Researcher: The target is a helix-turn-helix transcriptional regulator, possibly just one domain of it: MLDFWLNVKERLDDNDISQKELAAAINESYNTLQSWITKDRLPNAEQAVNIARVLKTSVEYLVTKKDLNFKKDNSRTIALLEQAIESLR

The starting binder is a nanobody: EVQLVESGGGLVQTGDSLRLSCAASGSDSSVVRTAWFRQAPGKQRELVARVRHTGRLEYADFAKVRFTISRDTAKQTVYLQMSSLRPEDTAVYYCAVKRFFDWYWGQGTQVTVSS

Modelled complex:
């Protein structure tokens, strides 16, 4: 199975979202979405953008499991901010 | 949007059973992802039980043996059957449904368990 669909399925499970709900949100029938997944068919660019937007993530993340432009520094930045807050107490 | 109305709360004694109900209504009546939460005075709201979209049931440790969540999708109703109630179960119990990334809450129903 393509990494794209594995990562979509993981995101759905992490957020307790069904494939029927995803299909409705992207204006596709459930059967159409099921066909894409079961045939392991990579969506076109517009379909991929719609899926990513509905799942509140990026196409880059769904394809690579990485979002280097936006995520690389955030967790480190958050940890540094938390340490700074603790030091002011 | 979905509206939730809890009922069935009240004052009971230790060891009693109580069944909470939650009626869902509004333009989106699906109760696919449902949960019960509770909040005791001065404490944070905590999960009691939930039904995942797959139908899988999940319970907090304190609820695993004594409480049962269920739903009747035809009636758009969610239930929490509570048995062997204890004073520590005293709280406001909230019904919740999740729509995508959004949670919708009822107003809560008070359960008070006296010793």
């Amino acid at each position: 199975m393509l990494d794209f669909w594995l990562n979509v399925k993981e995101r759905l499970d992490d957020n307790d979202i069904s494939q029927k709900e995803l299909a409705a949100a992207i204006n596709e029938s459930y059967n159409t979405l099921q066909s894409w997944i079961t045939k392991d068919r990579l969506p076109n660019a517009e379909q991929a953008v719609n899926i990513a937007r509905v799942l509140k993530t990026s196409v880059e993340y769904l394809v690579t499991k990485k979002d280097l432009n936006f995520k690389k520094d955030n967790s480190r930045t958050i940890a540094l901010l938390e340490q700074a807050i603790e030091s002011l107490r | 949007e979905v509206q939730l109305v809890e009922s069935g709360g009240g004052l009971v004694q230790t060891g009693d059973s109580l069944r909470l109900s939650c009626a869902a209504s509004g333009s989106d009546s699906s109760v696919v992802r449902t949960a019960w939460f509770r909040q005791a005075p001065g404490k944070q709201r905590e999960l009691v039980a939930r039904v995942r979209h797959t139908g899988r049931l999940e319970y907090a440790d304190f609820a695993k043996v004594r409480f049962t969540i269920s739903r009747d999708t035809a009636k758009q109703t969610v239930y929490l059957q509570m048995s062997s109630l204890r004073p520590e179960d005293t709280a406001v119990y909230y019904c919740a449904v999740k729509r995508f990334f959004d949670w919708y809450w009822g107003q809560g129903t008070q359960v008070t368990v006296s010793s």

Where is the site?

Modeller: It spans target helices and loops, from Asp13 to Ala25 and Val54 to Lys56. Numbering is sequential along each chain. Every structure and binding effect here is computed rather than measured. Each design is compared with the baseline, the best so far.

Researcher: The binder's Phe101, in CDR3, packs against target Asn15, Ile17, Leu55 and Lys56. Any binding penalty from lysine in its place?

Modeller: Yes, a predicted penalty, and no reliable pose emerges. A charge probably suits this largely greasy patch poorly.

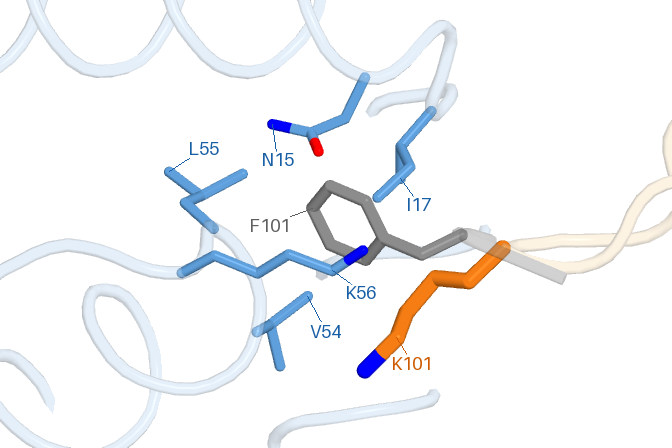
Lysine in place of Phe101 near target Ile17, Leu55 and Lys56, with old side chains gray, new ones orange and target residues blue. Only one of the repeated predictions is pictured each time, with dashes for its possible hydrogen bonds; the text goes by what most predictions agree on, which may be fewer bonds.

Researcher: Neighbouring Phe100 rests on target Ile17, Glu21, Ala25 and Val54. Does leucine in place of both Phe100 and Phe101 make a stronger binder?

Modeller: No, predicted binding is about the same, so the baseline stays. Leu101 keeps its partners, while Leu100 loses Ile17 but hydrogen-bonds to Glu21 through its backbone. The binder's Asp102 gains a salt bridge to Lys56 and its Arg52 loses Asp13, so the changes may cancel.

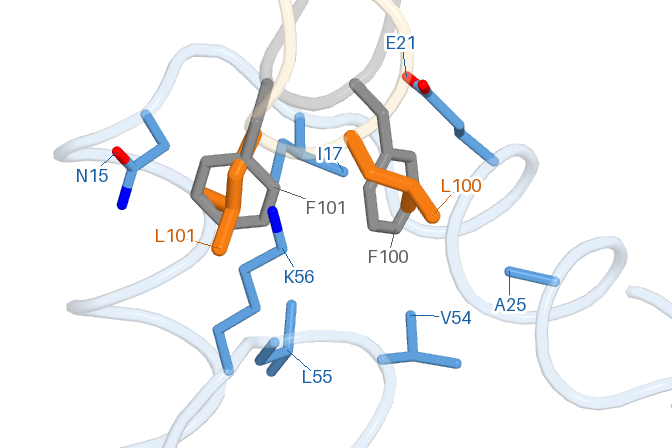
Leucines in place of Phe100 and Phe101, near target Ile17, Glu21 and Leu55.

Researcher: Arg52, in CDR2, forms salt bridges with target Asp13 and Asp16 and hydrogen-bonds to Asp13's backbone. Should I expect better or worse binding with histidine in its place?

Modeller: Worse, by prediction, with no dependable pose. Histidine is shorter and mostly neutral, so it probably cannot bridge the aspartates.

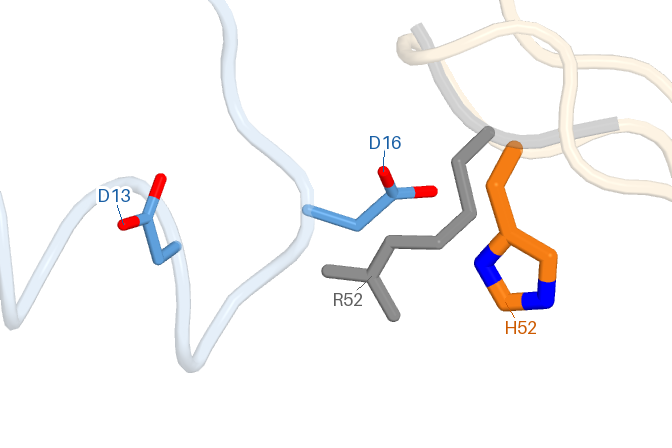
Histidine in place of Arg52, near target Asp13 and Asp16.

Researcher: Arg33, in CDR1, pairs with target Glu21 and hydrogen-bonds to Asp16's backbone. His53 lies against target Asp16, Ile17 and Ser18. Is binding worse with lysine in place of Arg33 and tyrosine in place of His53?

Modeller: No, it is predicted to be better, and this becomes the baseline. Both keep their contacts, while the binder's Arg50 gains a salt bridge to Asp16 and Arg52 loses its bridge to Asp13. Tyrosine's larger ring may pack better, but neither mutation can be credited alone.

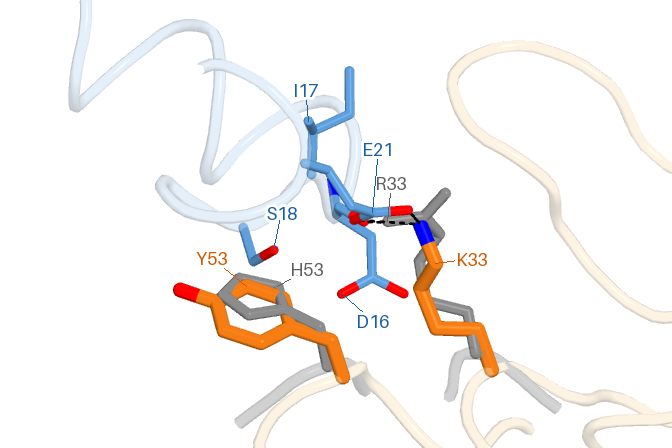
Lysine in place of Arg33 and tyrosine in place of His53, near target Asp16, Ser18 and Glu21.

Researcher: Any penalty from phenylalanine in place of Arg52, tyrosine in place of Arg56 and arginine in place of Phe100? Arg52 holds the target's aspartates and Phe100 its hydrophobic patch, while the binder's Arg56 makes no steady contact.

Modeller: Yes, a large predicted penalty, without a credible pose. Putting a ring beside acids and a charge against hydrophobic residues probably mismatches both surfaces.

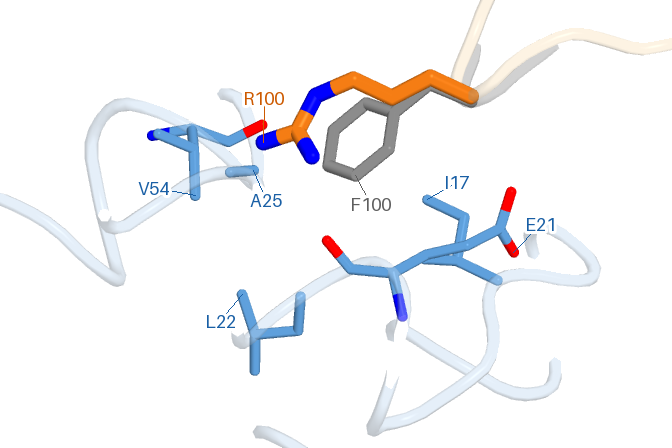
Arginine in place of Phe100, laid onto the earlier pose near target Ile17, Ala25 and Val54.

Researcher: Is it a stronger binder with phenylalanine in place of Arg50, asparagine in place of Arg52 and leucine in place of Phe101? Both arginines pair with target Asp16, and Phe101 covers Ile17 and Leu55.

Modeller: No, it is predicted to be far weaker, and its pose is uncertain. Removing both charges beside Asp16 is a plausible cause.

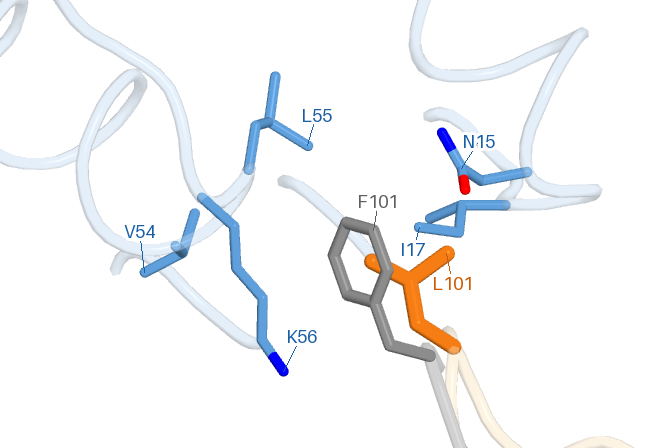
Leucine in place of Phe101, laid onto the earlier pose near target Ile17 and Leu55.

Researcher: I'm considering ordering tryptophan in place of Phe101, on that patch from target Asn15 to Lys56. Better or worse?

Modeller: Better; predicted binding improves, making this the baseline. Trp101 keeps the packing and adds a hydrogen bond to target Val54's backbone, probably through its ring NH, which phenylalanine lacks. Phe100 also gains a backbone hydrogen bond to Glu21.

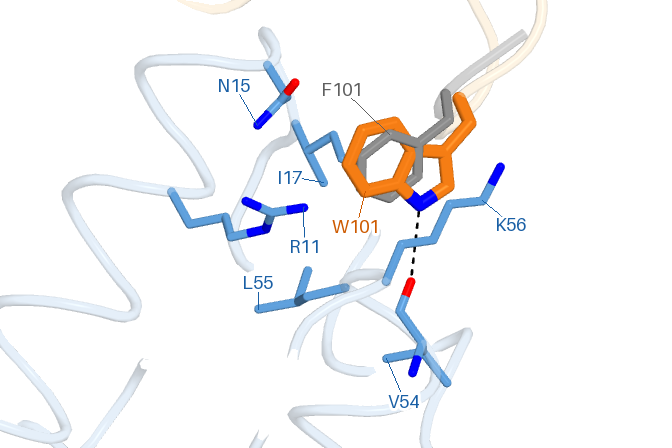
Tryptophan in place of Phe101, near target Ile17, Val54 and Leu55.

Researcher: Is binding worse with arginine in place of Lys33, histidine in place of Tyr53 and leucine in place of Trp101? The first two touch target Asp16 and its neighbours, and Trp101 bonds to Val54.

Modeller: Yes, far worse in the prediction. Arg33 and His53 keep their partners, but Leu101 touches only Ile17 and Lys56, and Arg50 loses Asp16. Reduced packing probably contributes, alongside undoing an earlier favorable pair.

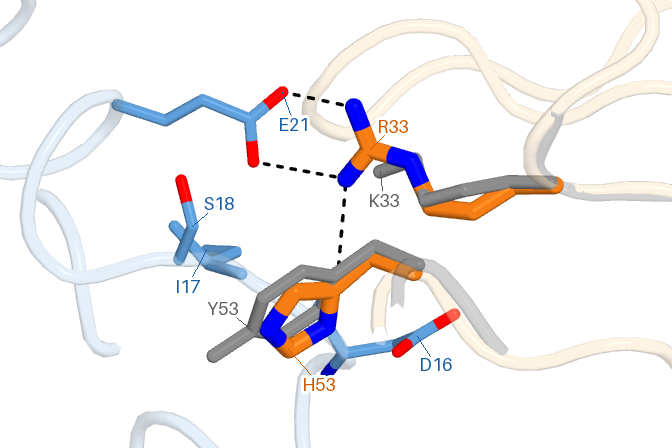
Arginine in place of Lys33 and histidine in place of Tyr53 near target Asp16 and Glu21, with the old binder laid onto the new pose.

Researcher: Arg99, in CDR3, only grazes target Glu21. Any penalty from glutamine in its place?

Modeller: None predicted, and no bonus either, so the baseline stands. Gln99 is just as peripheral, suggesting that this charge contributes little.

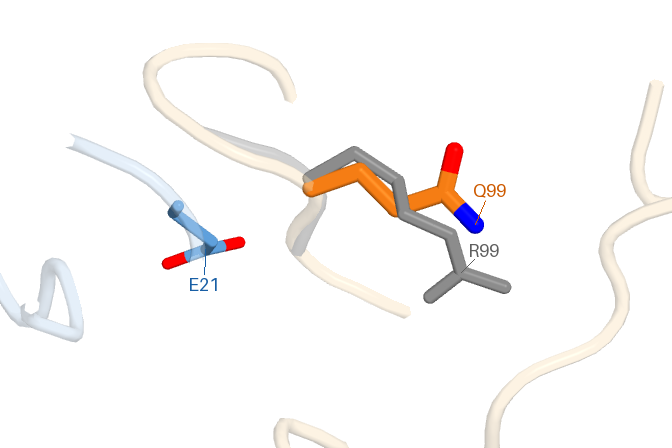
Glutamine in place of Arg99, near target Glu21.

Researcher: Phe100 and Trp101 together cover target Ile17, Ala25, Val54 and Leu55. Is binding stronger with isoleucine in place of Phe100 and tyrosine in place of Trp101?

Modeller: No, it is predicted to be much weaker. Ile100 retains only Ile17 and Glu21, and Tyr101 only Lys56. The smaller pair seems to leave much of the patch uncovered.

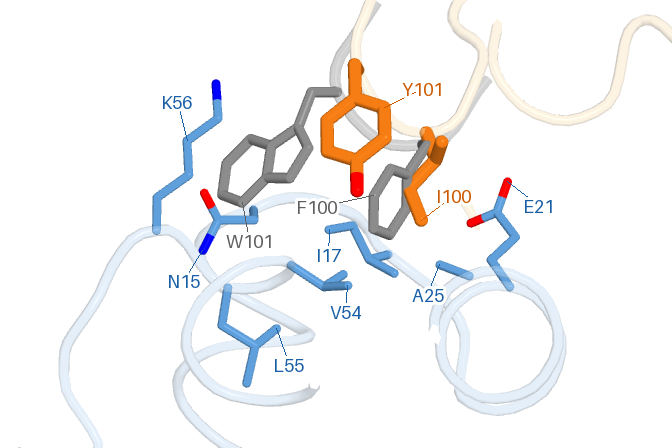
Isoleucine in place of Phe100 and tyrosine in place of Trp101, near target Ile17, Ala25 and Leu55.

Researcher: Arg50 pairs with target Asp16, Val51 brushes it, and Arg99 skims Glu21. Better or worse with glutamate in place of Arg50, lysine in place of Val51 and tyrosine in place of Arg99?

Modeller: Far worse, by prediction, with no trustworthy pose. Glutamate may repel Asp16, and lysine may disturb the nanobody's fold, since position 51 usually points inward.

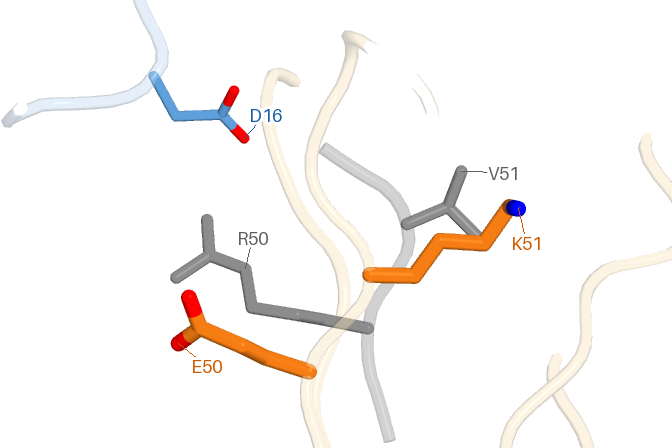
Glutamate in place of Arg50 and lysine in place of Val51, near target Asp16.

Researcher: Does binding suffer with lysine in place of Arg52, leucine in place of Phe100 and tyrosine in place of Trp101? These hold the target's aspartates and hydrophobic patch.

Modeller: Yes, predicted binding is worse. Lys52 merely rests on Asp16, Leu100 loses Val54, and Tyr101 loses Leu55 while still hydrogen-bonding to Val54. Lysine may lack the reach of arginine's broad, forked tip, though any of these mutations could contribute.

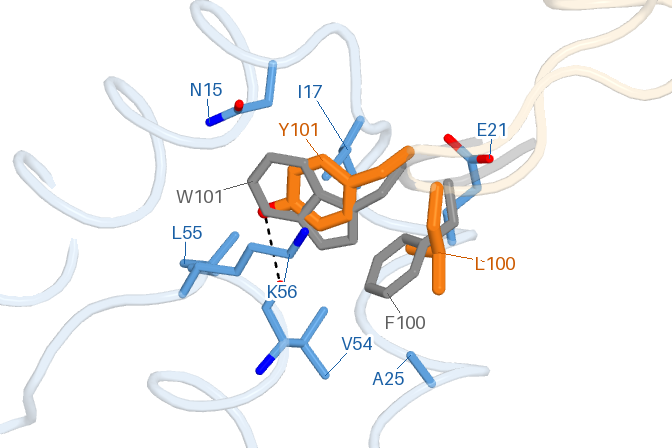
Leucine in place of Phe100 and tyrosine in place of Trp101, near target Ile17, Val54 and Leu55.

Researcher: Any penalty from just leucine in place of Trp101, which packs on that patch and bonds to target Val54?

Modeller: Yes, a predicted penalty. Leu101 keeps the packing partners, but the Val54 hydrogen bond goes, as does Phe100's bond to Glu21. Tryptophan's size and ring NH probably both help.

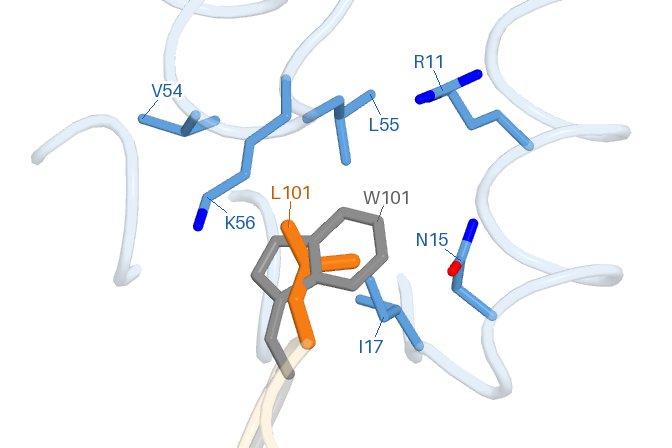
Leucine in place of Trp101, near target Ile17, Val54 and Leu55.

Researcher: Is it a stronger binder with asparagine in place of Ser30, leucine in place of Val31 and tyrosine in place of Trp103? None of these CDR1 and CDR3 residues steadily touches the target.

Modeller: Yes, stronger by prediction, and it becomes the baseline. The new residues make no steady contact either, so direct contacts don't explain it. Arg52 regains its salt bridge to target Asp13 and Tyr53 now packs there, while Lys33 trades its Asp16 hydrogen bond for packing on Glu21. The loops may have shifted.

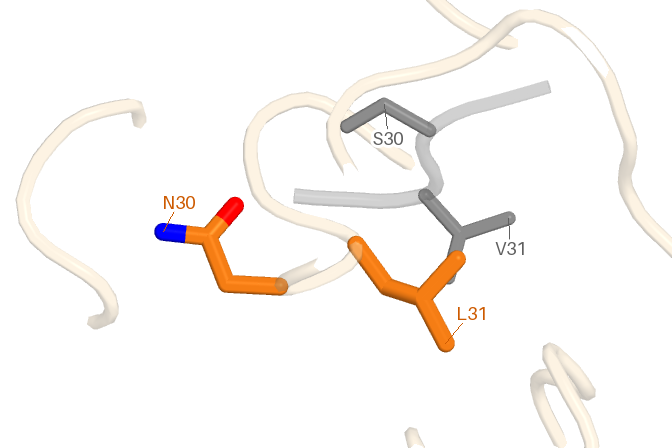
Asparagine in place of Ser30 and leucine in place of Val31, with the old binder laid onto the new pose and no target residue close enough to draw.

Researcher: Lys33 pairs with target Glu21, and Arg52 with Asp13 and Asp16. If I order histidine in place of Lys33 and lysine in place of Arg52, is binding better or worse?

Modeller: Much worse, as modelled. His33 bonds to Asp16's backbone but loses Glu21, and Lys52 only packs on Asp16. The vanished salt bridges are the likely cost.

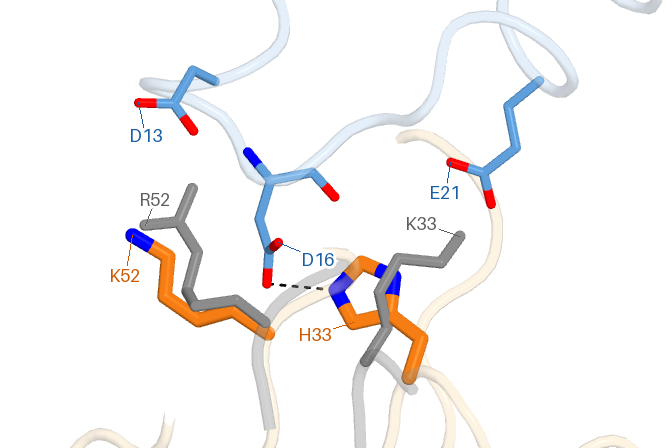
Histidine in place of Lys33 and lysine in place of Arg52, near target Asp13, Asp16 and Glu21.

Researcher: Tyr53 touches target Asp13, Asp16, Ile17 and Ser18, and Lys98 hydrogen-bonds to Asn15's backbone. Is binding worse with asparagine in place of Tyr53 and isoleucine in place of Lys98?

Modeller: Yes, the predicted drop is large. Asn53 adds hydrogen bonds to Asp16 but loses Asp13 and Ile17, and Ile98 makes no steady contact. The new bonds apparently cannot offset losing the ring and the lysine.

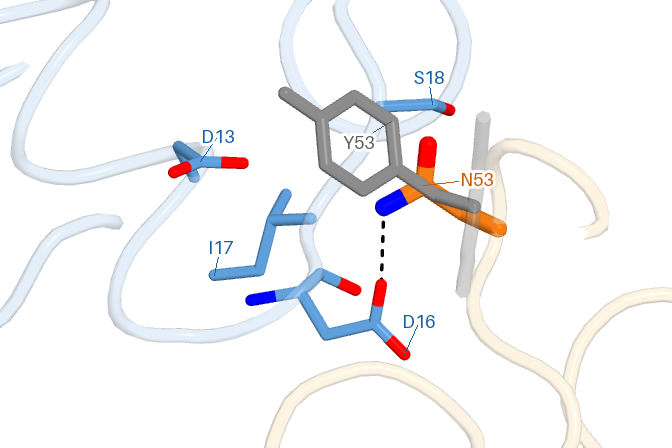
Asparagine in place of Tyr53, near target Asp13, Asp16, Ile17 and Ser18.

Researcher: Which design is best overall?

Modeller: The one carrying Asn30, Leu31, Lys33, Tyr53, Trp101 and Tyr103: EVQLVESGGGLVQTGDSLRLSCAASGSDSNLVKTAWFRQAPGKQRELVARVRYTGRLEYADFAKVRFTISRDTAKQTVYLQMSSLRPEDTAVYYCAVKRFWDYYWGQGTQVTVSS

It is predicted to bind far better than the start, with moderate confidence in the interface.

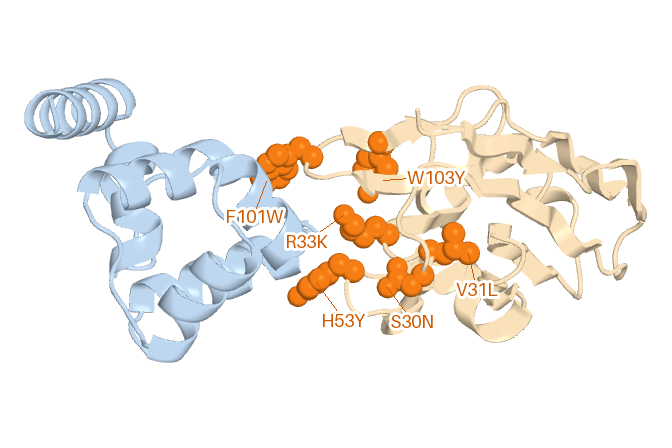
The final complex, with the target pale blue, the binder pale orange and side chains that differ from the start as orange spheres.

Researcher: So what does this target want?

Modeller: The predictions favor positive charges facing its acids and large rings on its hydrophobic patch. On the binder, that means arginine at 52 for target Asp13 and Asp16, and lysine at 33 for Glu21. Tyr53 lies across the Asp16 loop and Lys98 bonds to Asn15, though the evidence for positions 33, 53 and 98 comes from combined mutations. Phe100 and Trp101 cover target Ile17, Ala25, Val54 and Leu55, with tryptophan adding a hydrogen bond. The predictions argue against replacing Arg52, even with lysine, putting charges at 100 or 101, or shrinking Trp101.